# Designing a helical minibinder for a bacterial isomerase

How can a small helical protein cover a surface where aromatic rings, short aliphatic side chains, charges and exposed backbone all lie close together? It has to fit the nonpolar parts without crowding them, and compensate the polar groups for the water it displaces. This is the problem posed by a site on isopentenyl-diphosphate Delta-isomerase from Salmonella agona, built from helices, strands and loops.

Target sequence: MTEEHVVLLDEQDKPSGTLEKYAAHTLNTPLHLAFSCWLFNEDGQLLVTRRSLSKKAWPGVWTNSVCGHPQQGETTEEAIIRRCRFELGVEITDLTPVYPHFSYRATDPNGIVENEVCPVFAARATSVLQVNSEEVMDYQWSEFKSVWKSLLATPWAFSPWMVMQASDEQARERLLDYCQR

The starting minibinder has 94 residues: MSKFKKKLKKLSFEELEEIVDEVMEEALKVLEESLKKVDDPPEKLIKEAFQYELAQMFLQKLLEKGIVEKDDYNAVEVEEALEELIEEIKEKRQ

The two are predicted to dock like this:
Amino acid sequence: MTEEHVVLLDEQDKPSGTLEKYAAHTLNTPLHLAFSCWLFNEDGQLLVTRRSLSKKAWPGVWTNSVCGHPQQGETTEEAIIRRCRFELGVEITDLTPVYPHFSYRATDPNGIVENEVCPVFAARATSVLQVNSEEVMDYQWSEFKSVWKSLLATPWAFSPWMVMQASDEQARERLLDYCQR
Amino acid sequence: MSKFKKKLKKLSFEELEEIVDEVMEEALKVLEESLKKVDDPPEKLIKEAFQYELAQMFLQKLLEKGIVEKDDYNAVEVEEALEELIEEIKEKRQ
Repeated sequence: MTEEHVVLLDEQDKPSGTLEKYAAHTLNTPLHLAFSCWLFNEDGQLLVTRRSLSKKAWPGVWTNSVCGHPQQGETTEEAIIRRCRFELGVEITDLTPVYPHFSYRATDPNGIVENEVCPVFAARATSVLQVNSEEVMDYQWSEFKSVWKSLLATPWAFSPWMVMQASDEQARERLLDYCQR
Repeated sequence: MSKFKKKLKKLSFEELEEIVDEVMEEALKVLEESLKKVDDPPEKLIKEAFQYELAQMFLQKLLEKGIVEKDDYNAVEVEEALEELIEEIKEKRQ
């Protein structure tokens, strides 16, 4: 498998095949496996990233640190490490589930649908960022509480999945606890 | 020239300016209401996100008025066109 793909899921959230990444994301995107990860530095600041204008879905939108799709035969942990390196040139540690049952469907302004079983993690960045400009066009380390207040007050400023993840009380508590460690 | 840009050029500058003004007024109301709820926003992020939201509202207005259709555009074109129009309006008003 040299081409990037998504792992399709059946009604029981079990792998049911694969589909090439661009072919999968249409007006009628099938349910597939993903992940979402919130990265913190040693000072407990959250990395917020702006998706490159070349991204197919939600180009130019500010979102949590890194998201992606596990490949066939890849664990979610392996996928998170791989995308942190690919998108951000960053090493991570202390990978921790914060919203393991998150799932969502959303349509971007161009009609592209995401339809994902998307467990959410937190992780600690342990090296300096070397951002891949084809994936990430801007970034900012911000105080978690400041970003959290903005997610509630100015949800239009962020990706819909970041807003949805932050709206879960347990996930917010786990993220806050994580950043304070 | 993209299909999107060709369709925009069928409107006069004055027609485009009126659309931009309407969108800006609506967007600023959303921004003002939102910022009342937060004391210390991440200002850089909010500024850039507002530009994105403005572009989406501009696109919706163009769609509502029948100026463009689905498949005529992509997100990059819409943002670039709006930025160019805003700058042109500012220059002509000086």

All structures and binding outcomes here come from computation, and none from experiment.

In the starting model, binder helix 2 lies against target A153, T154 and W156, and the loop after it runs past target S146, K149 and S150. Helix 3 spans the middle of the site, meeting target R50, W62, D138 and W156, while helix 4 reaches target L53 and P59. Each mutant is made from the working design, meaning the best design so far, and is compared with it.

## The rim and the central helix

The substitution K70M leaves predicted affinity about the same. Binder K70 sits in the loop before helix 4 and has no stable partner on the target, whereas methionine rests against target N110. A flexible side chain at the rim may bury too little surface for this contact to matter, and the working design keeps lysine.

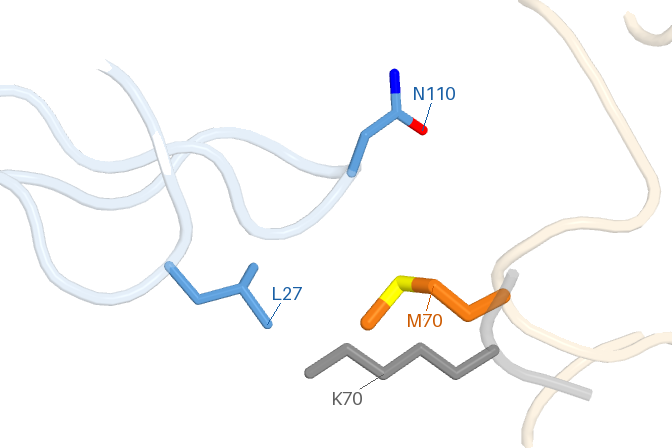
Binder K70M near target L27 and N110, with the old side chain gray, the new one orange and target residues blue. Only one of the repeated predictions is pictured each time, with dashes for its possible hydrogen bonds; the description keeps to bonds found in a majority of the models.

With A49L and F50D together, predicted affinity decreases sharply. Both positions are on binder helix 3, where A49 fits against target A157 and F50 against target W156; the mutant cannot be placed reliably on the target. Leucine may crowd a small space, and aspartate puts a charge where one aromatic ring meets another. Either could be responsible, and neither is kept.

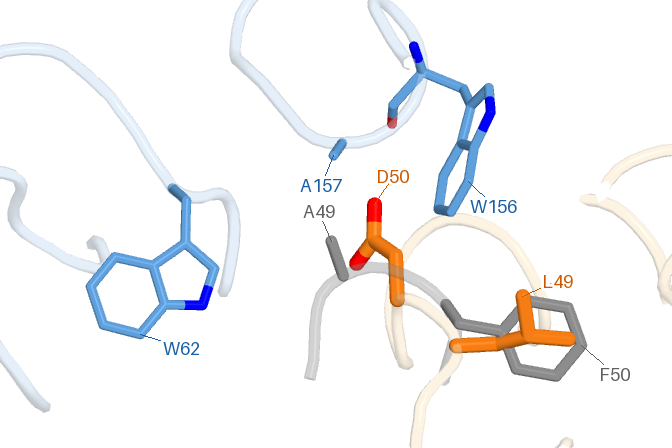
Binder A49L and F50D, overlaid on the working design's pose, with target W62, W156 and A157.

E48Y, also on helix 3, makes little difference to predicted affinity. Glutamate forms a salt bridge with target R50 and both touches and hydrogen-bonds to target W62, but lies near the like charge of target D138. Tyrosine instead lies against target R50, W62 and A157 and hydrogen-bonds to the backbone of G60.

The pose shifts as well. Binder K44 gains contact with target Q140 and a hydrogen bond to the Y139 backbone, and binder Y52 reaches target W156. Meanwhile binder L31 leaves W156, and binder S34 loses its contact with target T154 and its hydrogen bond to W156. Gains and losses appear to cancel, and E48 stays.

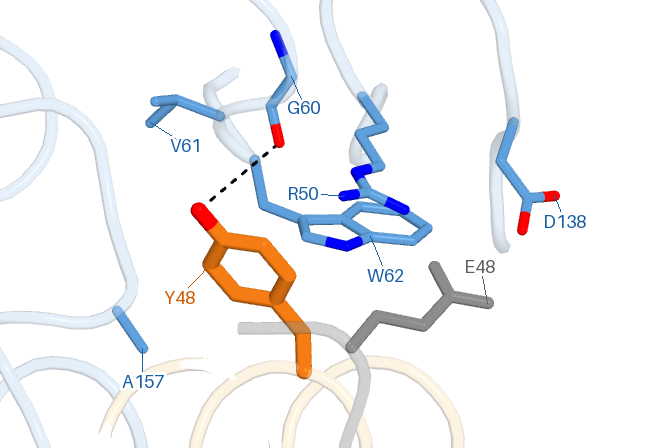
Binder E48Y among target R50, G60, V61, W62, D138 and A157.

Predicted affinity decreases greatly with I46V. This helix 3 isoleucine only grazes target S150, T154, W156 and A157, yet shortening it by a single carbon leaves no dependable bound pose. Its contacts do not explain so large an effect. It may support the binder's own packing, or the start of its helix, in a way that valine cannot.

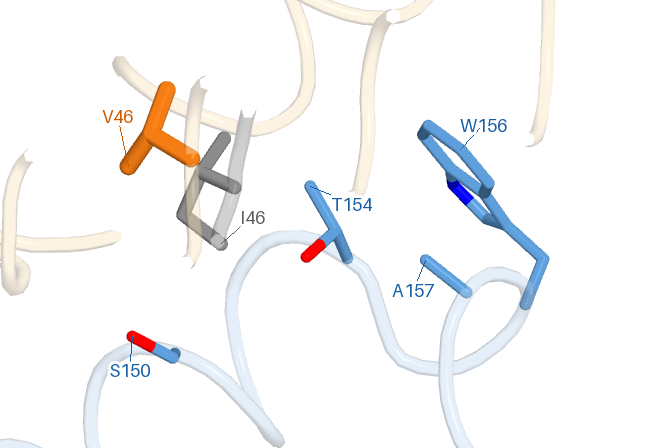
Binder I46V beside target S150, T154, W156 and A157.

Combining F50D with Y52Q brings a large decrease in predicted affinity. In the working design, these helix 3 rings meet target W156 and V61, respectively; with both replaced by polar groups, the binder's placement becomes uncertain. F50D is common to this mutant and the earlier pair, which makes the cost of burying aspartate beside tryptophan a plausible cause, though neither mutant isolates it.

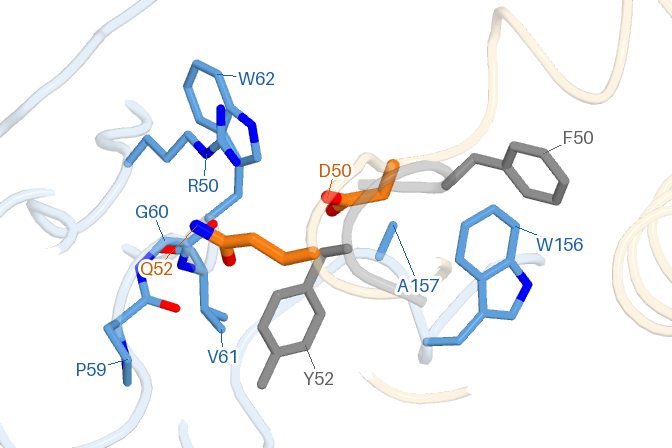
Binder F50D and Y52Q, superimposed on the working design's pose, with target R50, P59, G60, V61, W62, W156 and A157.

For I46K, predicted affinity decreases steeply. The isoleucine's glancing contacts around target T154 give way to a complex with no well-defined arrangement. Lysine adds a charge, but charge cannot account for the similar result with valine. A reading that fits both is that binder position 46 needs the particular nonpolar bulk and shape of isoleucine.

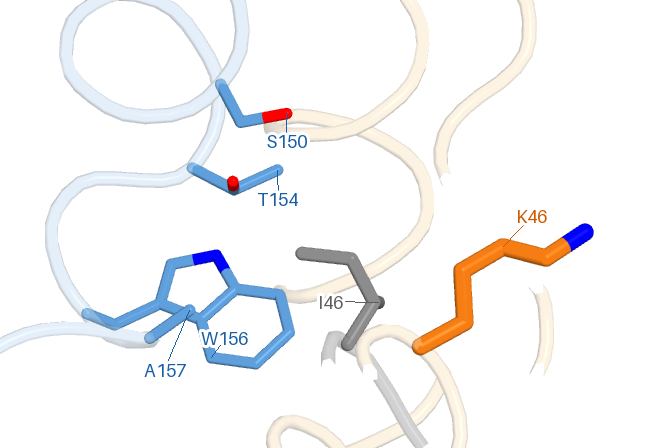
Binder I46K, laid onto the working design's pose, near target S150, T154, W156 and A157.

## Helix 2 and its adjoining loop

D40K decreases predicted affinity. Binder D40, in the loop between helices 2 and 3, hydrogen-bonds through its backbone to target S146, while the lysine mutant has no trustworthy pose. Lysine has the same backbone groups, so that bond alone is no explanation. Reversing the charge may alter the loop's conformation, or be unfavorable near target K149.

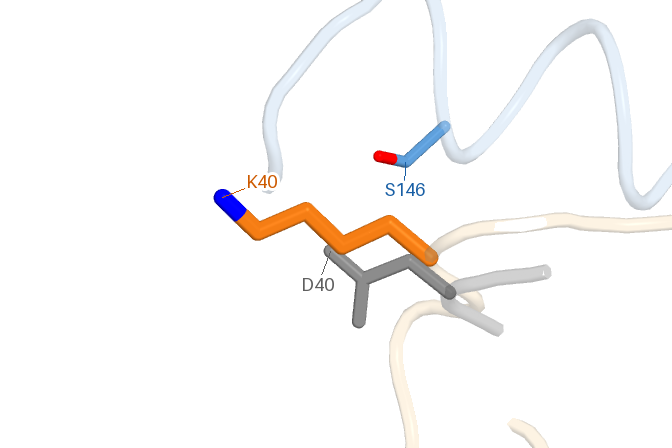
Binder D40K next to target S146.

The helix 2 substitution L31W causes a large decrease in predicted affinity. Leucine is part of a cluster, with binder V30, S34, F50 and E53, that surrounds target W156. With tryptophan in its place, the model finds no convincing way to dock the binder. The bulky indole probably overfills the space, a reminder that a hydrophobic side chain must also fit. The working design is still the starting sequence.

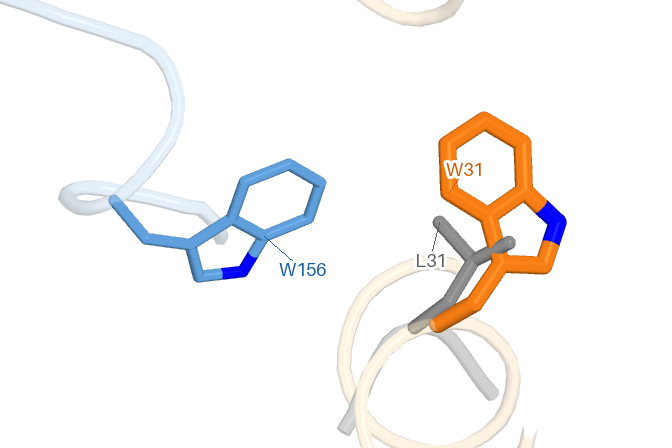
Binder L31W and target W156.

## Facing the target's proline-containing loops

Predicted affinity increases with A75F, on binder helix 4. Alanine touches target P59, whereas phenylalanine lies against target P109 and forms a hydrogen bond through its backbone to N110. Binder Y73 also gains a hydrogen bond to the backbone of target P109. Aromatic rings generally pair well with proline, and this pairing may settle the neighboring polar groups into position. F75 enters the working design.

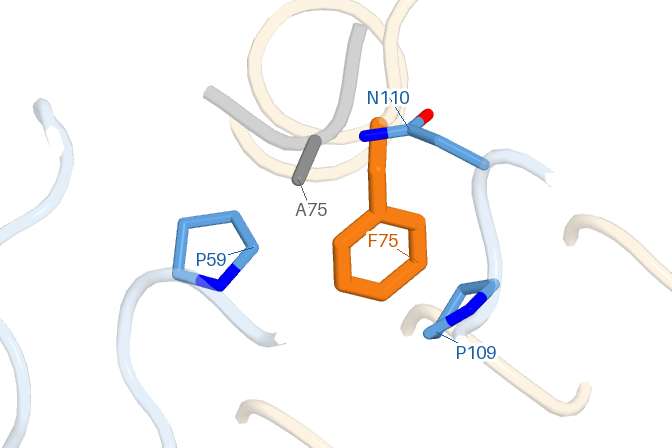
Binder A75F with target P59, P109 and N110.

After Y52N, predicted affinity is essentially unchanged. The tyrosine on binder helix 3 now covers target G60 and V61, while the shorter asparagine only brushes these residues and P59. The ring's contacts therefore seem dispensable. This adds to the suspicion that F50D drives the result of the F50D and Y52Q pair, although both the amide and the background differ here. Y52 is retained.

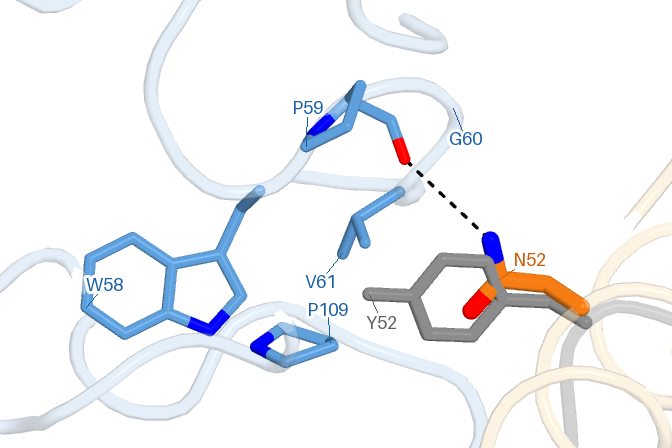
Binder Y52N alongside target W58, P59, G60, V61 and P109.

## The loop into helix 3 and the hydrophobic center

When D40L and L45R are made together, predicted affinity decreases greatly. Binder D40 provides the backbone hydrogen bond to target S146, and L45, on helix 3, nestles among target V48, W62 and F158. The mutant has no reliable binding geometry. Forcing arginine into that nonpolar pocket is likely to be costly, but D40K has already shown that position 40 is sensitive, so the effect cannot be assigned to L45R alone.

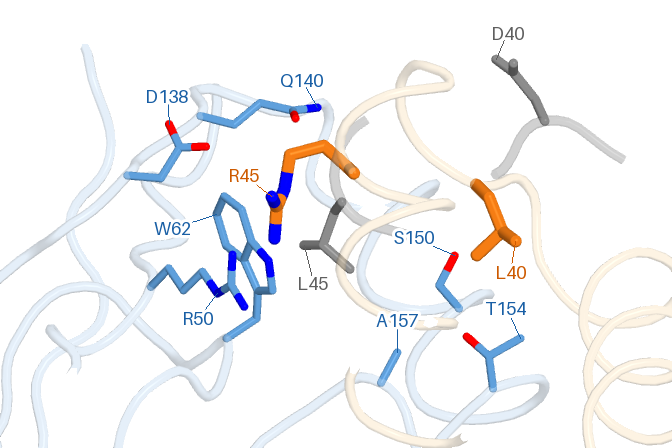
Binder D40L and L45R, overlaid on the working design's pose, with target R50, W62, D138, Q140, S150, T154 and A157.

Predicted affinity holds steady with V38L. In the loop after binder helix 2, valine touches target K149, and the longer leucine extends that contact to S150 and A153. A wider footprint is evidently not enough by itself, and the working design remains as it is.

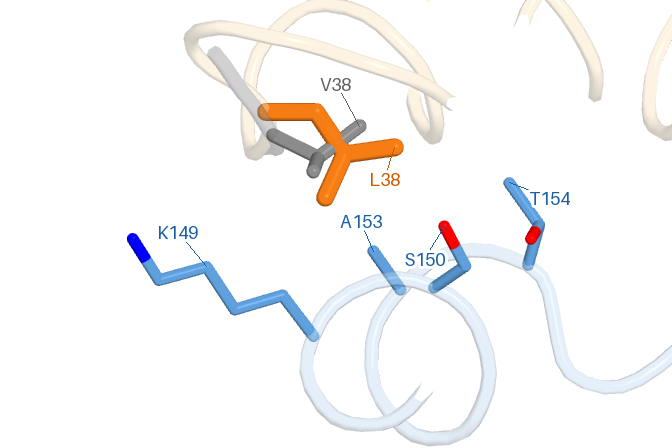
Binder V38L beside target K149, S150, A153 and T154.

Pairing V38L with A49G produces a large increase in predicted affinity. L38 again reaches target K149, S150 and A153. On helix 3, A49 presses against target A157, whereas glycine only skims W62, W156 and A157. New contacts appear elsewhere: binder K44 with target W62, binder Y52 with target P109, and binder V76 with target P59.

Since V38L alone is neutral in the same background, the difference points to A49G, possibly in cooperation with L38. Glycine usually destabilizes a helix, but removing a methyl group here may let helix 3 sit closer to the target. That inference also fits the decrease seen in the pair containing the larger A49L. Both L38 and G49 are carried forward.

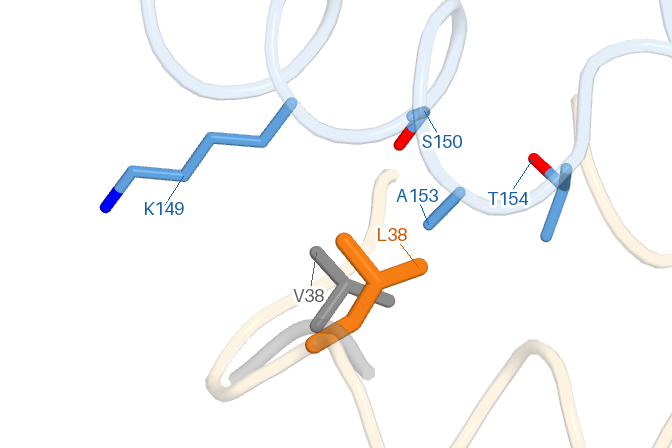
Binder V38L in the double mutant, with target K149, S150, A153 and T154.

E53Y increases predicted affinity. Both glutamate and tyrosine at this helix 3 position lie against target W156, and the contact between binder Y52 and target P109 is lost. The benefit presumably comes from a better chemical match to the same partner: tyrosine offers the indole a broad aromatic surface and avoids partly burying a carboxylate. Y53 joins the working design.

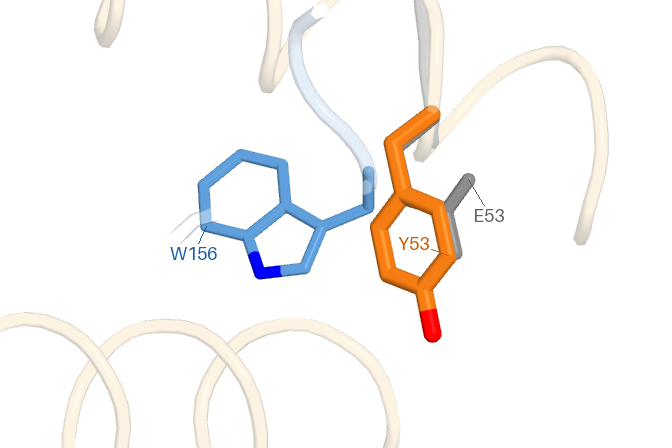
Binder E53Y against target W156.

## The charged patch and the rim

In this new background, E48Y leaves predicted affinity about where it is. Tyrosine lies against target R50 and W62, giving up glutamate's salt bridge and hydrogen bond but removing the like charge near target D138. Binder K44 gains contact with target Q140 and a hydrogen bond to the Y139 backbone. The binder backbone gains a hydrogen bond from L45 to target W62 and loses the one from D40 to target S146. The exchange again looks even, so glutamate remains.

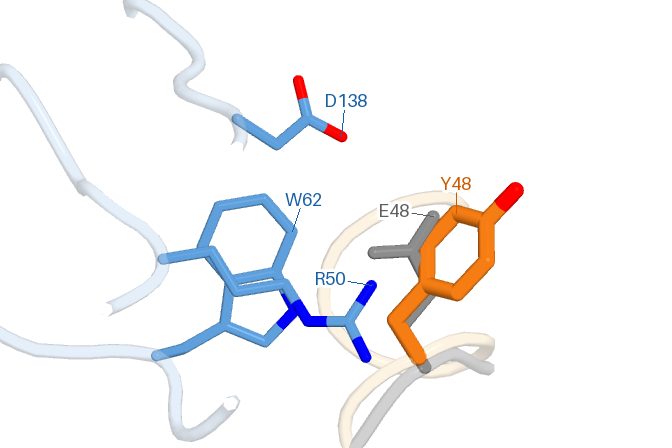
Binder E48Y with target R50, W62 and D138.

No appreciable change in predicted affinity follows K70T. The binder's loop lysine makes only a marginal contact with target L27, and threonine makes no lasting contact at all. Together with K70M, this suggests that the position contributes little to the interface. K70 is kept.

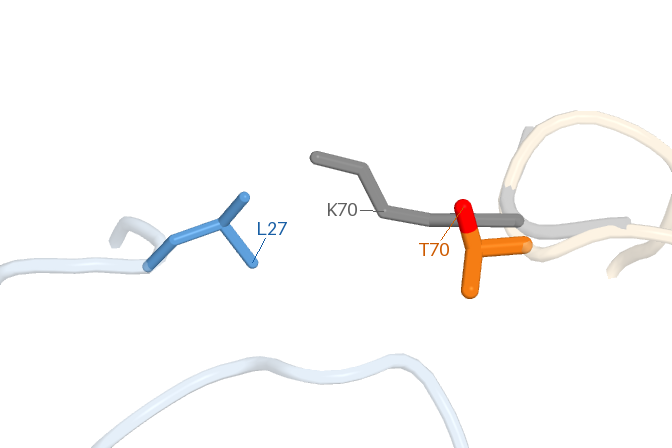
Binder K70T near target L27.

## The whole interface

The best design of the series carries V38L, A49G, E53Y and A75F. Its predicted affinity is far higher than that of the start, and its interface is modelled with confidence.

Final sequence: MSKFKKKLKKLSFEELEEIVDEVMEEALKVLEESLKKLDDPPEKLIKEGFQYYLAQMFLQKLLEKGIVEKDDYNFVEVEEALEELIEEIKEKRQ

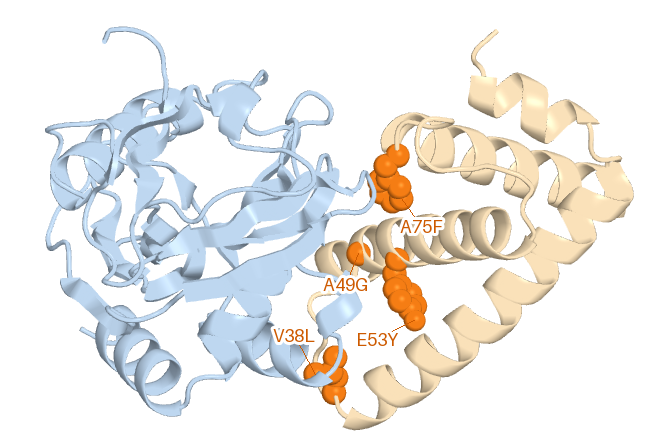
The final complex, with the target pale blue, the binder pale orange and the side chains that differ from the start as orange spheres.

The predictions favor a closely fitted, largely nonpolar surface around target W156. On the binder, that means aliphatic V30 and L31, aromatic F50 and Y53, and a small hydrogen-bonding S34. Binder L45 fills the neighboring pocket of target V48, W62 and F158. Isoleucine is preferred at binder position 46, where it rests against target T154 in the final model, and glycine at 49 is favored in the company of leucine at 38.

Toward the edges, the models favor an aromatic ring at binder position 75 against target P109, and retention of aspartate at 40. Binder K44 and E48 pair with target D138 and R50, although tyrosine serves about as well at 48. Binder position 52 tolerates asparagine, and 70 accepts methionine or threonine.

The predictions argue against a bulky ring at binder position 31, a shorter or charged side chain at 46, and a positive charge at 40. With less certainty, because the evidence comes from paired substitutions, they also discourage charge at 45 or 50 and added bulk at 49.